The target is an ABM domain-containing protein from Rhodobacterales.

Target sequence: MTEAVIIELQPLPGQYTRLAVLVKQMVEQVREYPGCLQADTLLAPDRNEIAIFQRWETAEAFSDYLIWRSKQEDFAQLHTLLAAEPGFKSFALGTGA

Starting antibody Fv, numbered sequentially along each chain: VH: EVQLVQSGAEVKKPGSSVKVSCKASGGNFRKYRISWVRQAPGQGLEWMGGILPRYDSENYAQKFQGRVTITADESTSTAYMELSSLRSEDTAVYYCARRRTSGAKKFGVSWGQGTLVTVSS VL: NFMLTQPHSVSESPGKTVTISCTRSSGSIWSSVVYWYQQRPGSAPTTVIYRNNERPSGVPDRFSGSIDSSSNSASLTISGLKTEDEADYYCQSFDYSRLAEVFGGGTKLTVL

Predicted starting complex, target first:
Amino acid sequence: MTEAVIIELQPLPGQYTRLAVLVKQMVEQVREYPGCLQADTLLAPDRNEIAIFQRWETAEAFSDYLIWRSKQEDFAQLHTLLAAEPGFKSFALGTGA
Amino acid sequence: EVQLVQSGAEVKKPGSSVKVSCKASGGNFRKYRISWVRQAPGQGLEWMGGILPRYDSENYAQKFQGRVTITADESTSTAYMELSSLRSEDTAVYYCARRRTSGAKKFGVSWGQGTLVTVSS
Amino acid sequence: NFMLTQPHSVSESPGKTVTISCTRSSGSIWSSVVYWYQQRPGSAPTTVIYRNNERPSGVPDRFSGSIDSSSNSASLTISGLKTEDEADYYCQSFDYSRLAEVFGGGTKLTVL
Repeated sequence: MTEAVIIELQPLPGQYTRLAVLVKQMVEQVREYPGCLQADTLLAPDRNEIAIFQRWETAEAFSDYLIWRSKQEDFAQLHTLLAAEPGFKSFALGTGA
Repeated sequence: EVQLVQSGAEVKKPGSSVKVSCKASGGNFRKYRISWVRQAPGQGLEWMGGILPRYDSENYAQKFQGRVTITADESTSTAYMELSSLRSEDTAVYYCARRRTSGAKKFGVSWGQGTLVTVSS
Repeated sequence: NFMLTQPHSVSESPGKTVTISCTRSSGSIWSSVVYWYQQRPGSAPTTVIYRNNERPSGVPDRFSGSIDSSSNSASLTISGLKTEDEADYYCQSFDYSRLAEVFGGGTKLTVL
């Protein structure tokens, strides 16, 4: 069963563009991580919000990715640009795929 | 099917270290995270940490940071958990666990048989 | 950081149905998937539910899992109780902010 996840990011004031650039680079990398089926950056500059939509073969593959990501230099960089900890919401995919 | 076989029971003195092994058979050792979970007598399950062998990507529960080291040896398909500076409250059964990927309903978590570590003077 | 809270014990008669709750203290129960483990006395845990409501091979269909958004909880339901179901039951989820596995405190099921 595939896992869908939305990761919600709140930039610090003045950091939207820098966060968007970093997230784009991270999203390009996650697409190559084993078990990742899809990853897309969602932009809402008028709400000062960036989100990442991801699909994974399993929830465990996503968790393994996050642990691996946490050891990378860009993870520390990400946190310097955020006003709050990232939000995570998991979903089952609906019918129709 | 994945089977996890752990090393035998140990009796240790306070202040020493213990290293528990967990040998995996079946499935792809390097691909799946191995977690370490302990259970003190009469108590619940407590996560200590884990490792994804493919990347040597370990993480630890905050409570154990600095005292626990988790490693994996791909050549023997064996994970290890070493806990240092042992105290009497570290007396527990130590389990390893790994995602199961075999069978008609392919998912779930497989658990090792447990390793009793007794810390006493 | 969140905790998973389970009742300390539940009991019910053979043939009846029991439900064991697992309530998440902060953030949504939907933020990560929930596993359920059975542990009989003297034995290692075994998985009875993974990914909220899936059963591994060999687990009877009288075991079921569910999520309730309004109470922010997961539930394990065991119908047609048998004396062999007497065990401790643990829920488990993953905390993305700590990158840590979180276990519930466990529930002792007595079949009377």

All structures and binding changes here are predictions from a computational model, not measurements.

## Variant 1: Two CDR3 positions

H:R99->Y + L:Y96->W alters the binder's heavy (H:) and light (L:) chains; target residues carry no prefix. H:R99 forms a salt bridge with E60 and a hydrogen bond with T58, while L:Y96 rests against F62, L66 and F88. The binder with both mutations is predicted to fall far short of the starting design, which remains the incumbent, the best so far. No reliable pose emerges. Lost charge pairing or crowding by tryptophan could each be responsible.

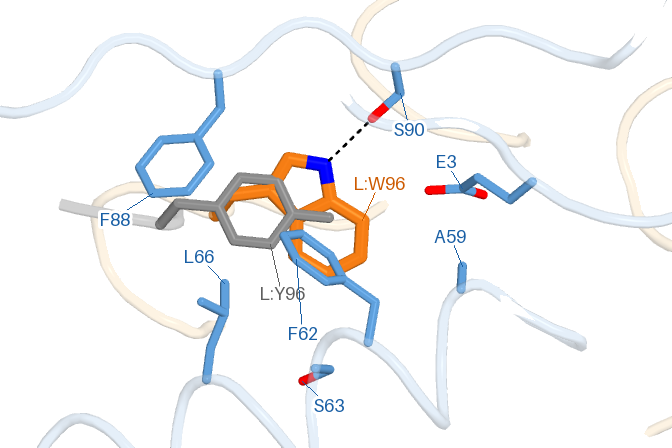
L:Y96->W is shown with the old side chain in gray, the new one in orange, and target residues including F62, L66 and F88 in blue. Throughout, dashed lines are the polar contacts of just the one model drawn; the text counts only contacts that most of the models share.

## Variant 2: A CDR-H3 serine

H:S102->G removes a side chain with no steady target contact. The mutation is worth a look because it leaves predicted binding about where it was. Glycine makes no steady contact either, and nearby H:F107 loses its packing against T58, apparently at little cost. The incumbent stays.

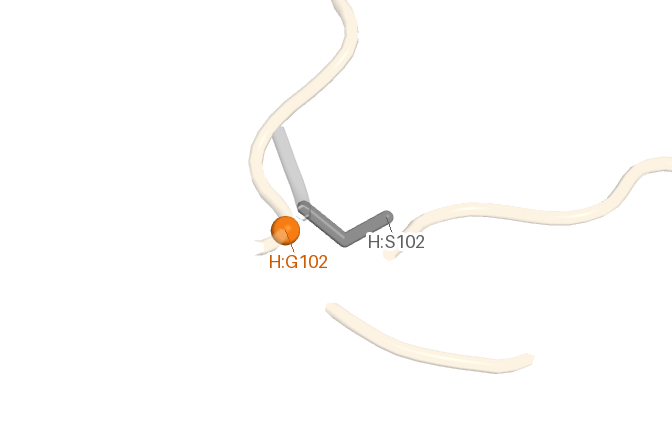
H:S102->G is shown with no target residue near enough to draw.

## Variant 3: Both CDR1 loops

H:R33->T + L:S31->K replaces two polar contacts. H:R33 pairs with D64 and leans on I67, while L:S31 hydrogen-bonds to the backbone of F88 and, through its own backbone, to S90. Against the incumbent, predicted binding is much weaker. The pose is uncertain, but threonine cannot supply the salt bridge, and lysine may be too long to sit against the target's strand.

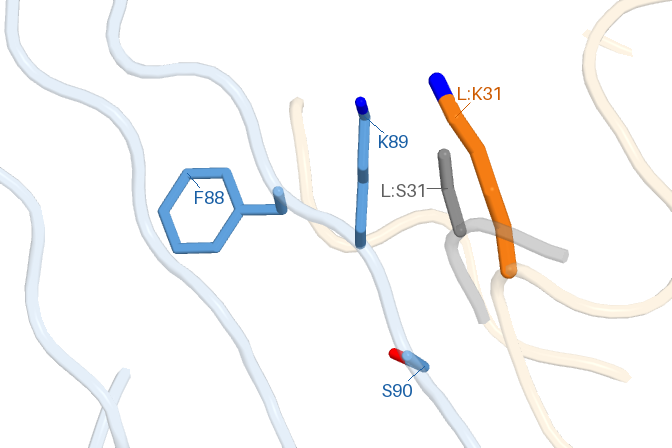
L:S31->K appears beside target F88, K89 and S90.

## Variant 4: A CDR-L1 tyrosine

L:Y35->G removes a hydrogen bond to E60, on a target helix. The computed outcome relative to the incumbent is a wash, and the mutation is not kept. Glycine has no steady contact, and packing is lost between H:F107 and T58 and between L:F94 and I67. However, L:Y50 now touches and hydrogen-bonds to E60, which may compensate.

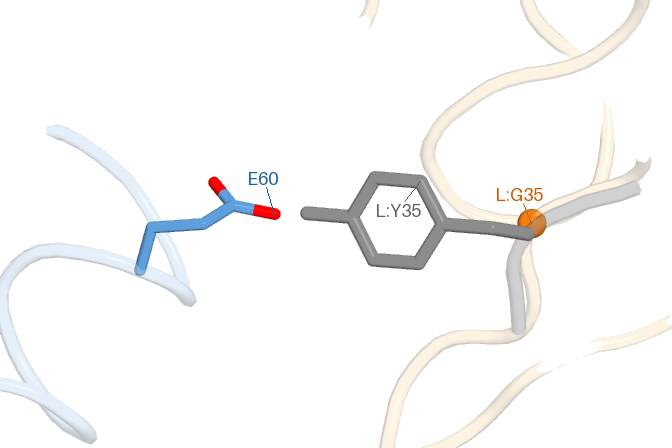
L:Y35->G is shown with target E60.

## Variant 5: A CDR-H2 asparagine

H:N59->R changes a residue lying against I67. The binder with this mutation is predicted to underperform the incumbent. The model cannot place it confidently, but a long, charged arginine plausibly fits beside the hydrophobic isoleucine less well than a compact, neutral asparagine does.

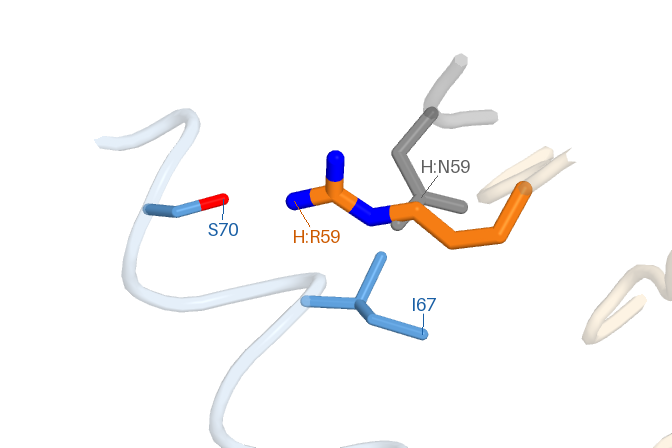
H:N59->R sits near target I67 and S70.

## Variant 6: Two CDR2 arginines

H:R54->L + L:R51->L replaces arginines that touch target loop residues P34 and M1, respectively. The pair deserves attention because it sharply impairs predicted binding relative to the incumbent. There is no dependable pose, and the old contacts do not explain so large a loss. Removing two positive charges might reduce attraction to the site's acidic residues.

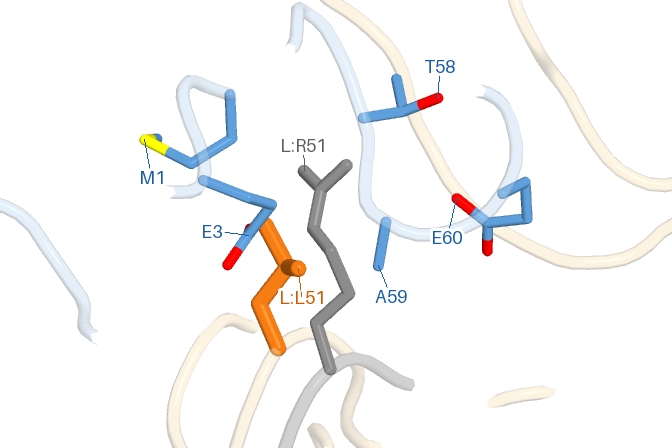
L:R51->L is drawn with target residues including M1, E3 and E60.

## Variant 7: Conservative CDR1 swaps

H:R33->K + L:S32->T changes the arginine that contacts D64 and I67, along with a serine that only grazes S90. Compared with the incumbent, expected binding is weaker. New contacts cannot be assigned with confidence. Lysine keeps the charge, so arginine's reach and flat hydrogen-bonding tip may matter, although threonine's extra methyl could also be at fault.

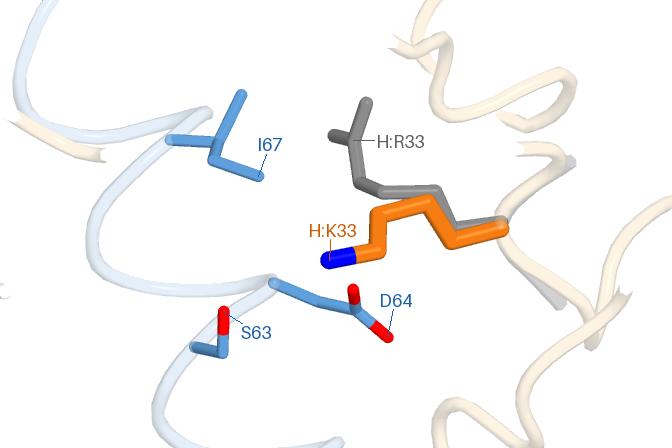
H:R33->K is shown with target S63, D64 and I67.

## Variant 8: Isoleucines in CDR1

H:R33->I + L:S31->I returns to the salt bridge with D64 and the hydrogen bonds with F88 and S90. With the incumbent as reference, the predicted outcome is a large loss, and the pose is unresolved. Isoleucine's side chain offers neither charge nor hydrogen bonding. As in variant 3, lost polar contacts are a likely cause, but neither position can be singled out.

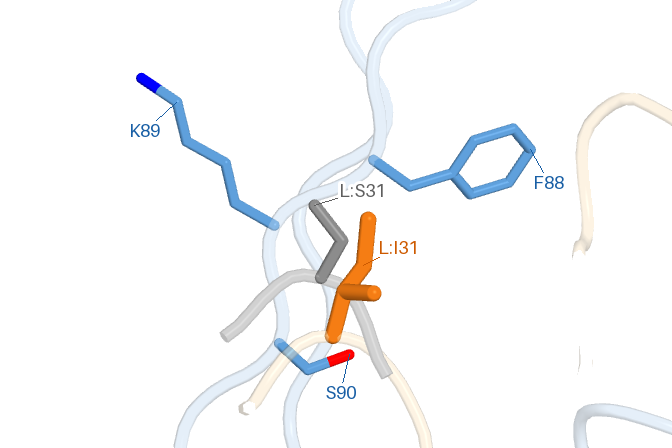
L:S31->I lies alongside target F88, K89 and S90.

## Variant 9: Two aromatic substitutions

H:S57->Y + L:L99->W enlarges two side chains. H:S57 in CDR-H2 brushes I67, W68 and K71, while L:L99 in CDR-L3 packs against L66 and I67. This binder is predicted to trail the incumbent by a wide margin. No trustworthy pose results, and either ring may need more room than the target helix leaves.

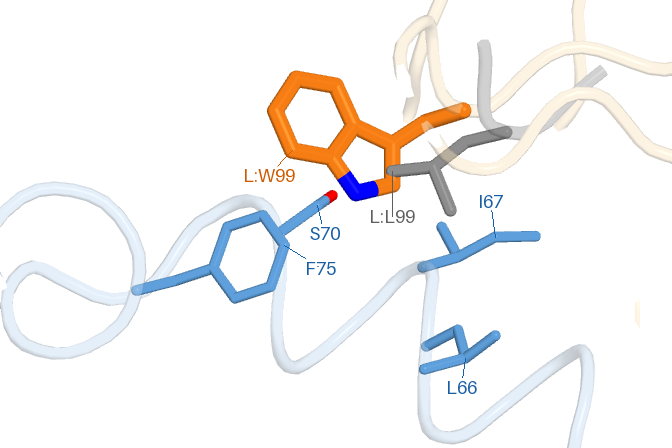
L:L99->W is shown among target L66, I67, S70 and F75.

## Variant 10: Histidine in CDR-L3

L:L99->H changes only the leucine that meets L66 and I67. It is instructive because it severely impairs modelled binding relative to the incumbent. The new contacts are uncertain, but a flat, polar imidazole probably makes a poor partner for these aliphatic side chains.

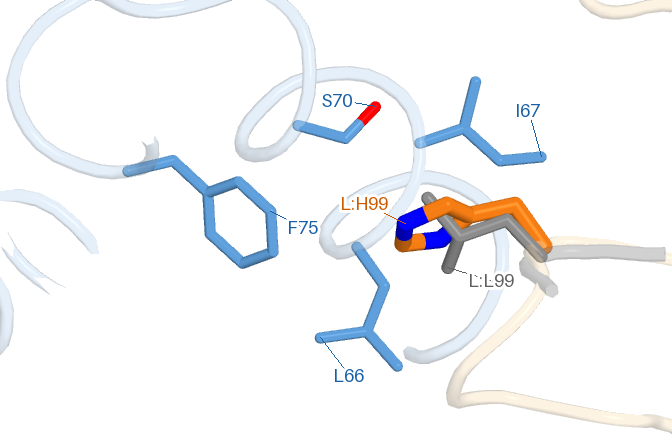
L:L99->H appears with target L66, I67, S70 and F75.

## Variant 11: Aspartate in CDR-L1

L:Y35->D puts an acid in place of the tyrosine that hydrogen-bonds to E60. Against the incumbent, predicted binding is roughly equivalent, so tyrosine stays. Aspartate makes no steady contact and may be too short to repel E60 much. Together with variant 4, this suggests the hydrogen bond is dispensable in the starting design.

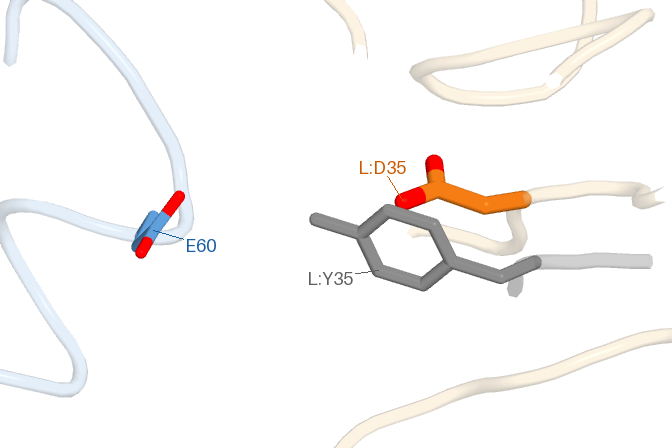
L:Y35->D is drawn with target E60.

## Variant 12: The CDR-L3 tyrosine

L:Y96->L replaces the ring lying against F62, L66 and F88. The computed result relative to the incumbent is a large loss, with no settled pose. Hydrophobicity alone seems insufficient: leucine lacks the broad aromatic face that suits neighboring phenylalanines. Variant 1 is consistent with a need for tyrosine's particular shape, though its second mutation clouds that comparison.

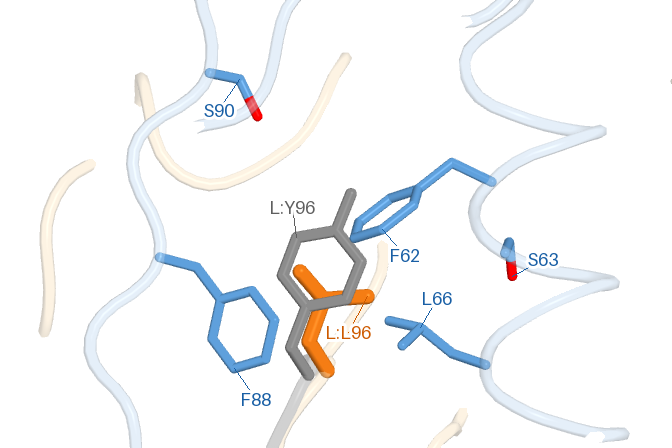
L:Y96->L is shown with target residues including F62, L66 and F88.

## Variant 13: Two CDR-H2 positions

H:S57->N + H:N59->P changes the serine skimming I67, W68 and K71 and the asparagine resting on I67. The binder with this pair is expected to underperform the incumbent badly. Its placement is uncertain. Proline removes a backbone hydrogen-bond donor and may distort the loop, while asparagine may be too large at H:57.

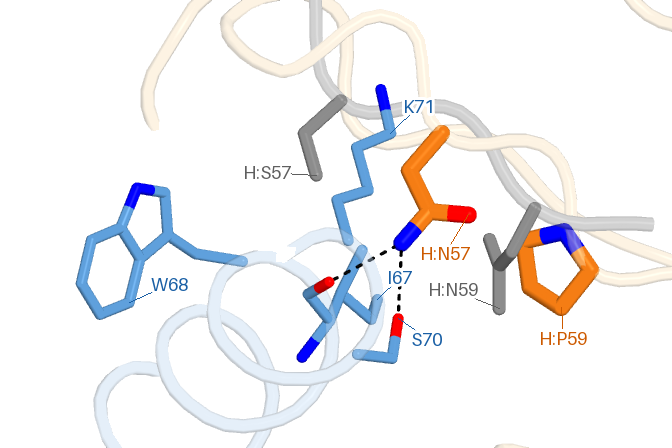
H:S57->N + H:N59->P appears beside target I67, W68, S70 and K71.

## Variant 14: Two charged positions

H:R33->K + H:E58->L alters the arginine contacting D64 and I67 and a glutamate whose backbone hydrogen-bonds to K71. The pair merits a look because it greatly impairs predicted binding relative to the incumbent. No reliable pose is available. The drop exceeds that of variant 7, which shares the lysine, hinting that negative charge near K71 helps, although H:E58->L is never tested alone.

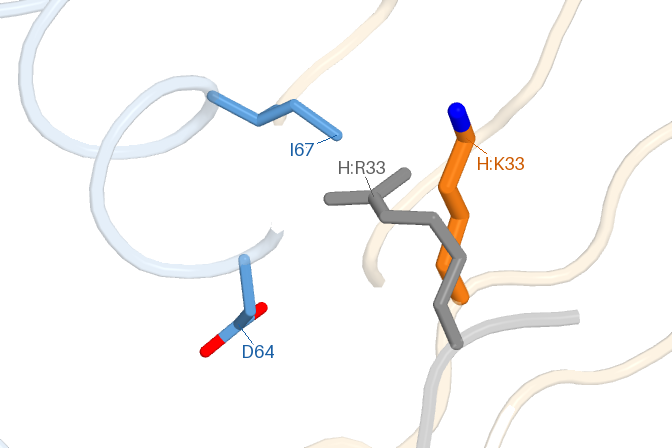
H:R33->K is drawn next to target D64 and I67.

## Variant 15: Two aliphatic substitutions

H:S57->A + L:L99->I revisits the serine at the edge of I67, W68 and K71 and the leucine against L66 and I67. Versus the incumbent, predicted binding is much stronger, and both mutations carry forward in the new incumbent.

H:A57 still touches its neighbors only lightly, while L:I99 keeps L66 and I67 and adds F75. Elsewhere, H:L52 gains packing against I67, and H:R33 gains hydrogen bonds to S63 and the backbone of E60. H:R99 gives up its packing and salt bridge with E60, and H:E58 loses its backbone bond to K71. Isoleucine branches closer to the backbone than leucine and may fit this hydrophobic patch better, while alanine stays small and sheds a hydroxyl that could be costly to bury. Either or both could account for the gain.

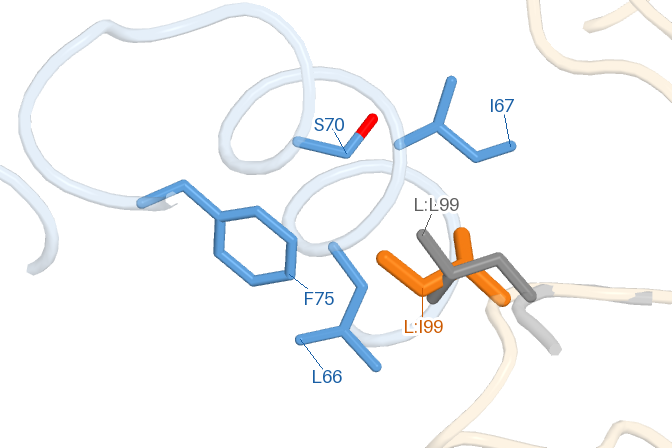
L:L99->I is shown among target L66, I67, S70 and F75.

## Variant 16: A CDR-L1 valine

L:V33->S replaces a small hydrophobic residue resting on A59. With the updated incumbent as the comparison, the predicted outcome is a gain, and the mutation is kept.

L:S33 hydrogen-bonds to E60. H:R99 packs against E60 again and forms a salt bridge with D64, while L:F94 gains contact with I67. In exchange, H:R33 loses its bond to the E60 backbone, H:L52 its packing with W68, and H:T101 its packing with E60. A small hydroxyl probably suits the neighboring carboxylate better than valine's methyl groups do.

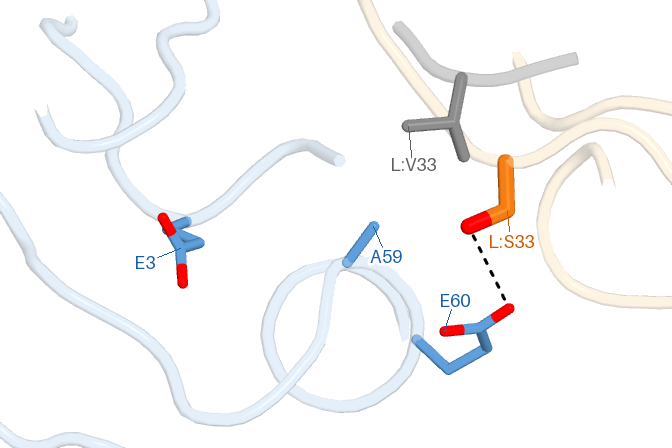
L:V33->S appears with target E3, A59 and E60.

## The resulting design

The best design overall carries H:S57->A + L:V33->S + L:L99->I. Its interface is modelled confidently, and it is predicted to bind far better than the start.

Final sequence: VH: EVQLVQSGAEVKKPGSSVKVSCKASGGNFRKYRISWVRQAPGQGLEWMGGILPRYDAENYAQKFQGRVTITADESTSTAYMELSSLRSEDTAVYYCARRRTSGAKKFGVSWGQGTLVTVSS VL: NFMLTQPHSVSESPGKTVTISCTRSSGSIWSSSVYWYQQRPGSAPTTVIYRNNERPSGVPDRFSGSIDSSSNSASLTISGLKTEDEADYYCQSFDYSRIAEVFGGGTKLTVL

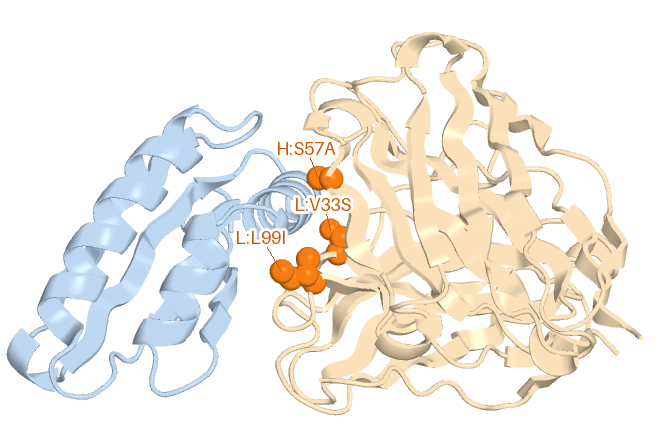
The final complex shows the target in pale blue, the binder in pale orange, and side chains that differ from the start as orange spheres.

The predictions favor closely fitted side chains over the target's hydrophobic surface: tyrosine at L:96 against F62, L66 and F88, and an aliphatic residue at L:99. The best combination tried pairs L:I99, reaching L66, I67 and F75, with a small alanine at H:57. H:R33, H:L52, H:N59 and L:F94 also gather around I67, while H:Y55 covers target Y33 and W68. The roles of H:L52, H:Y55 and L:F94 rest on modelled contacts alone.

Around that surface, they favor complementary polar groups: H:R99 for D64, H:E58 for K71, a serine hydroxyl at L:33 for E60, and a small serine at L:31 beside S90. The evidence for H:R33, H:E58, H:R99 and L:S31 comes from paired mutations, so their individual requirements are less certain. L:35 and H:102 tolerate the substitutions tried.

The predictions argue against histidine at L:99, leucine at L:96 and arginine at H:59. More tentatively, they disfavor large rings at H:57 and L:99, proline at H:59, and replacing the binder's interface arginines.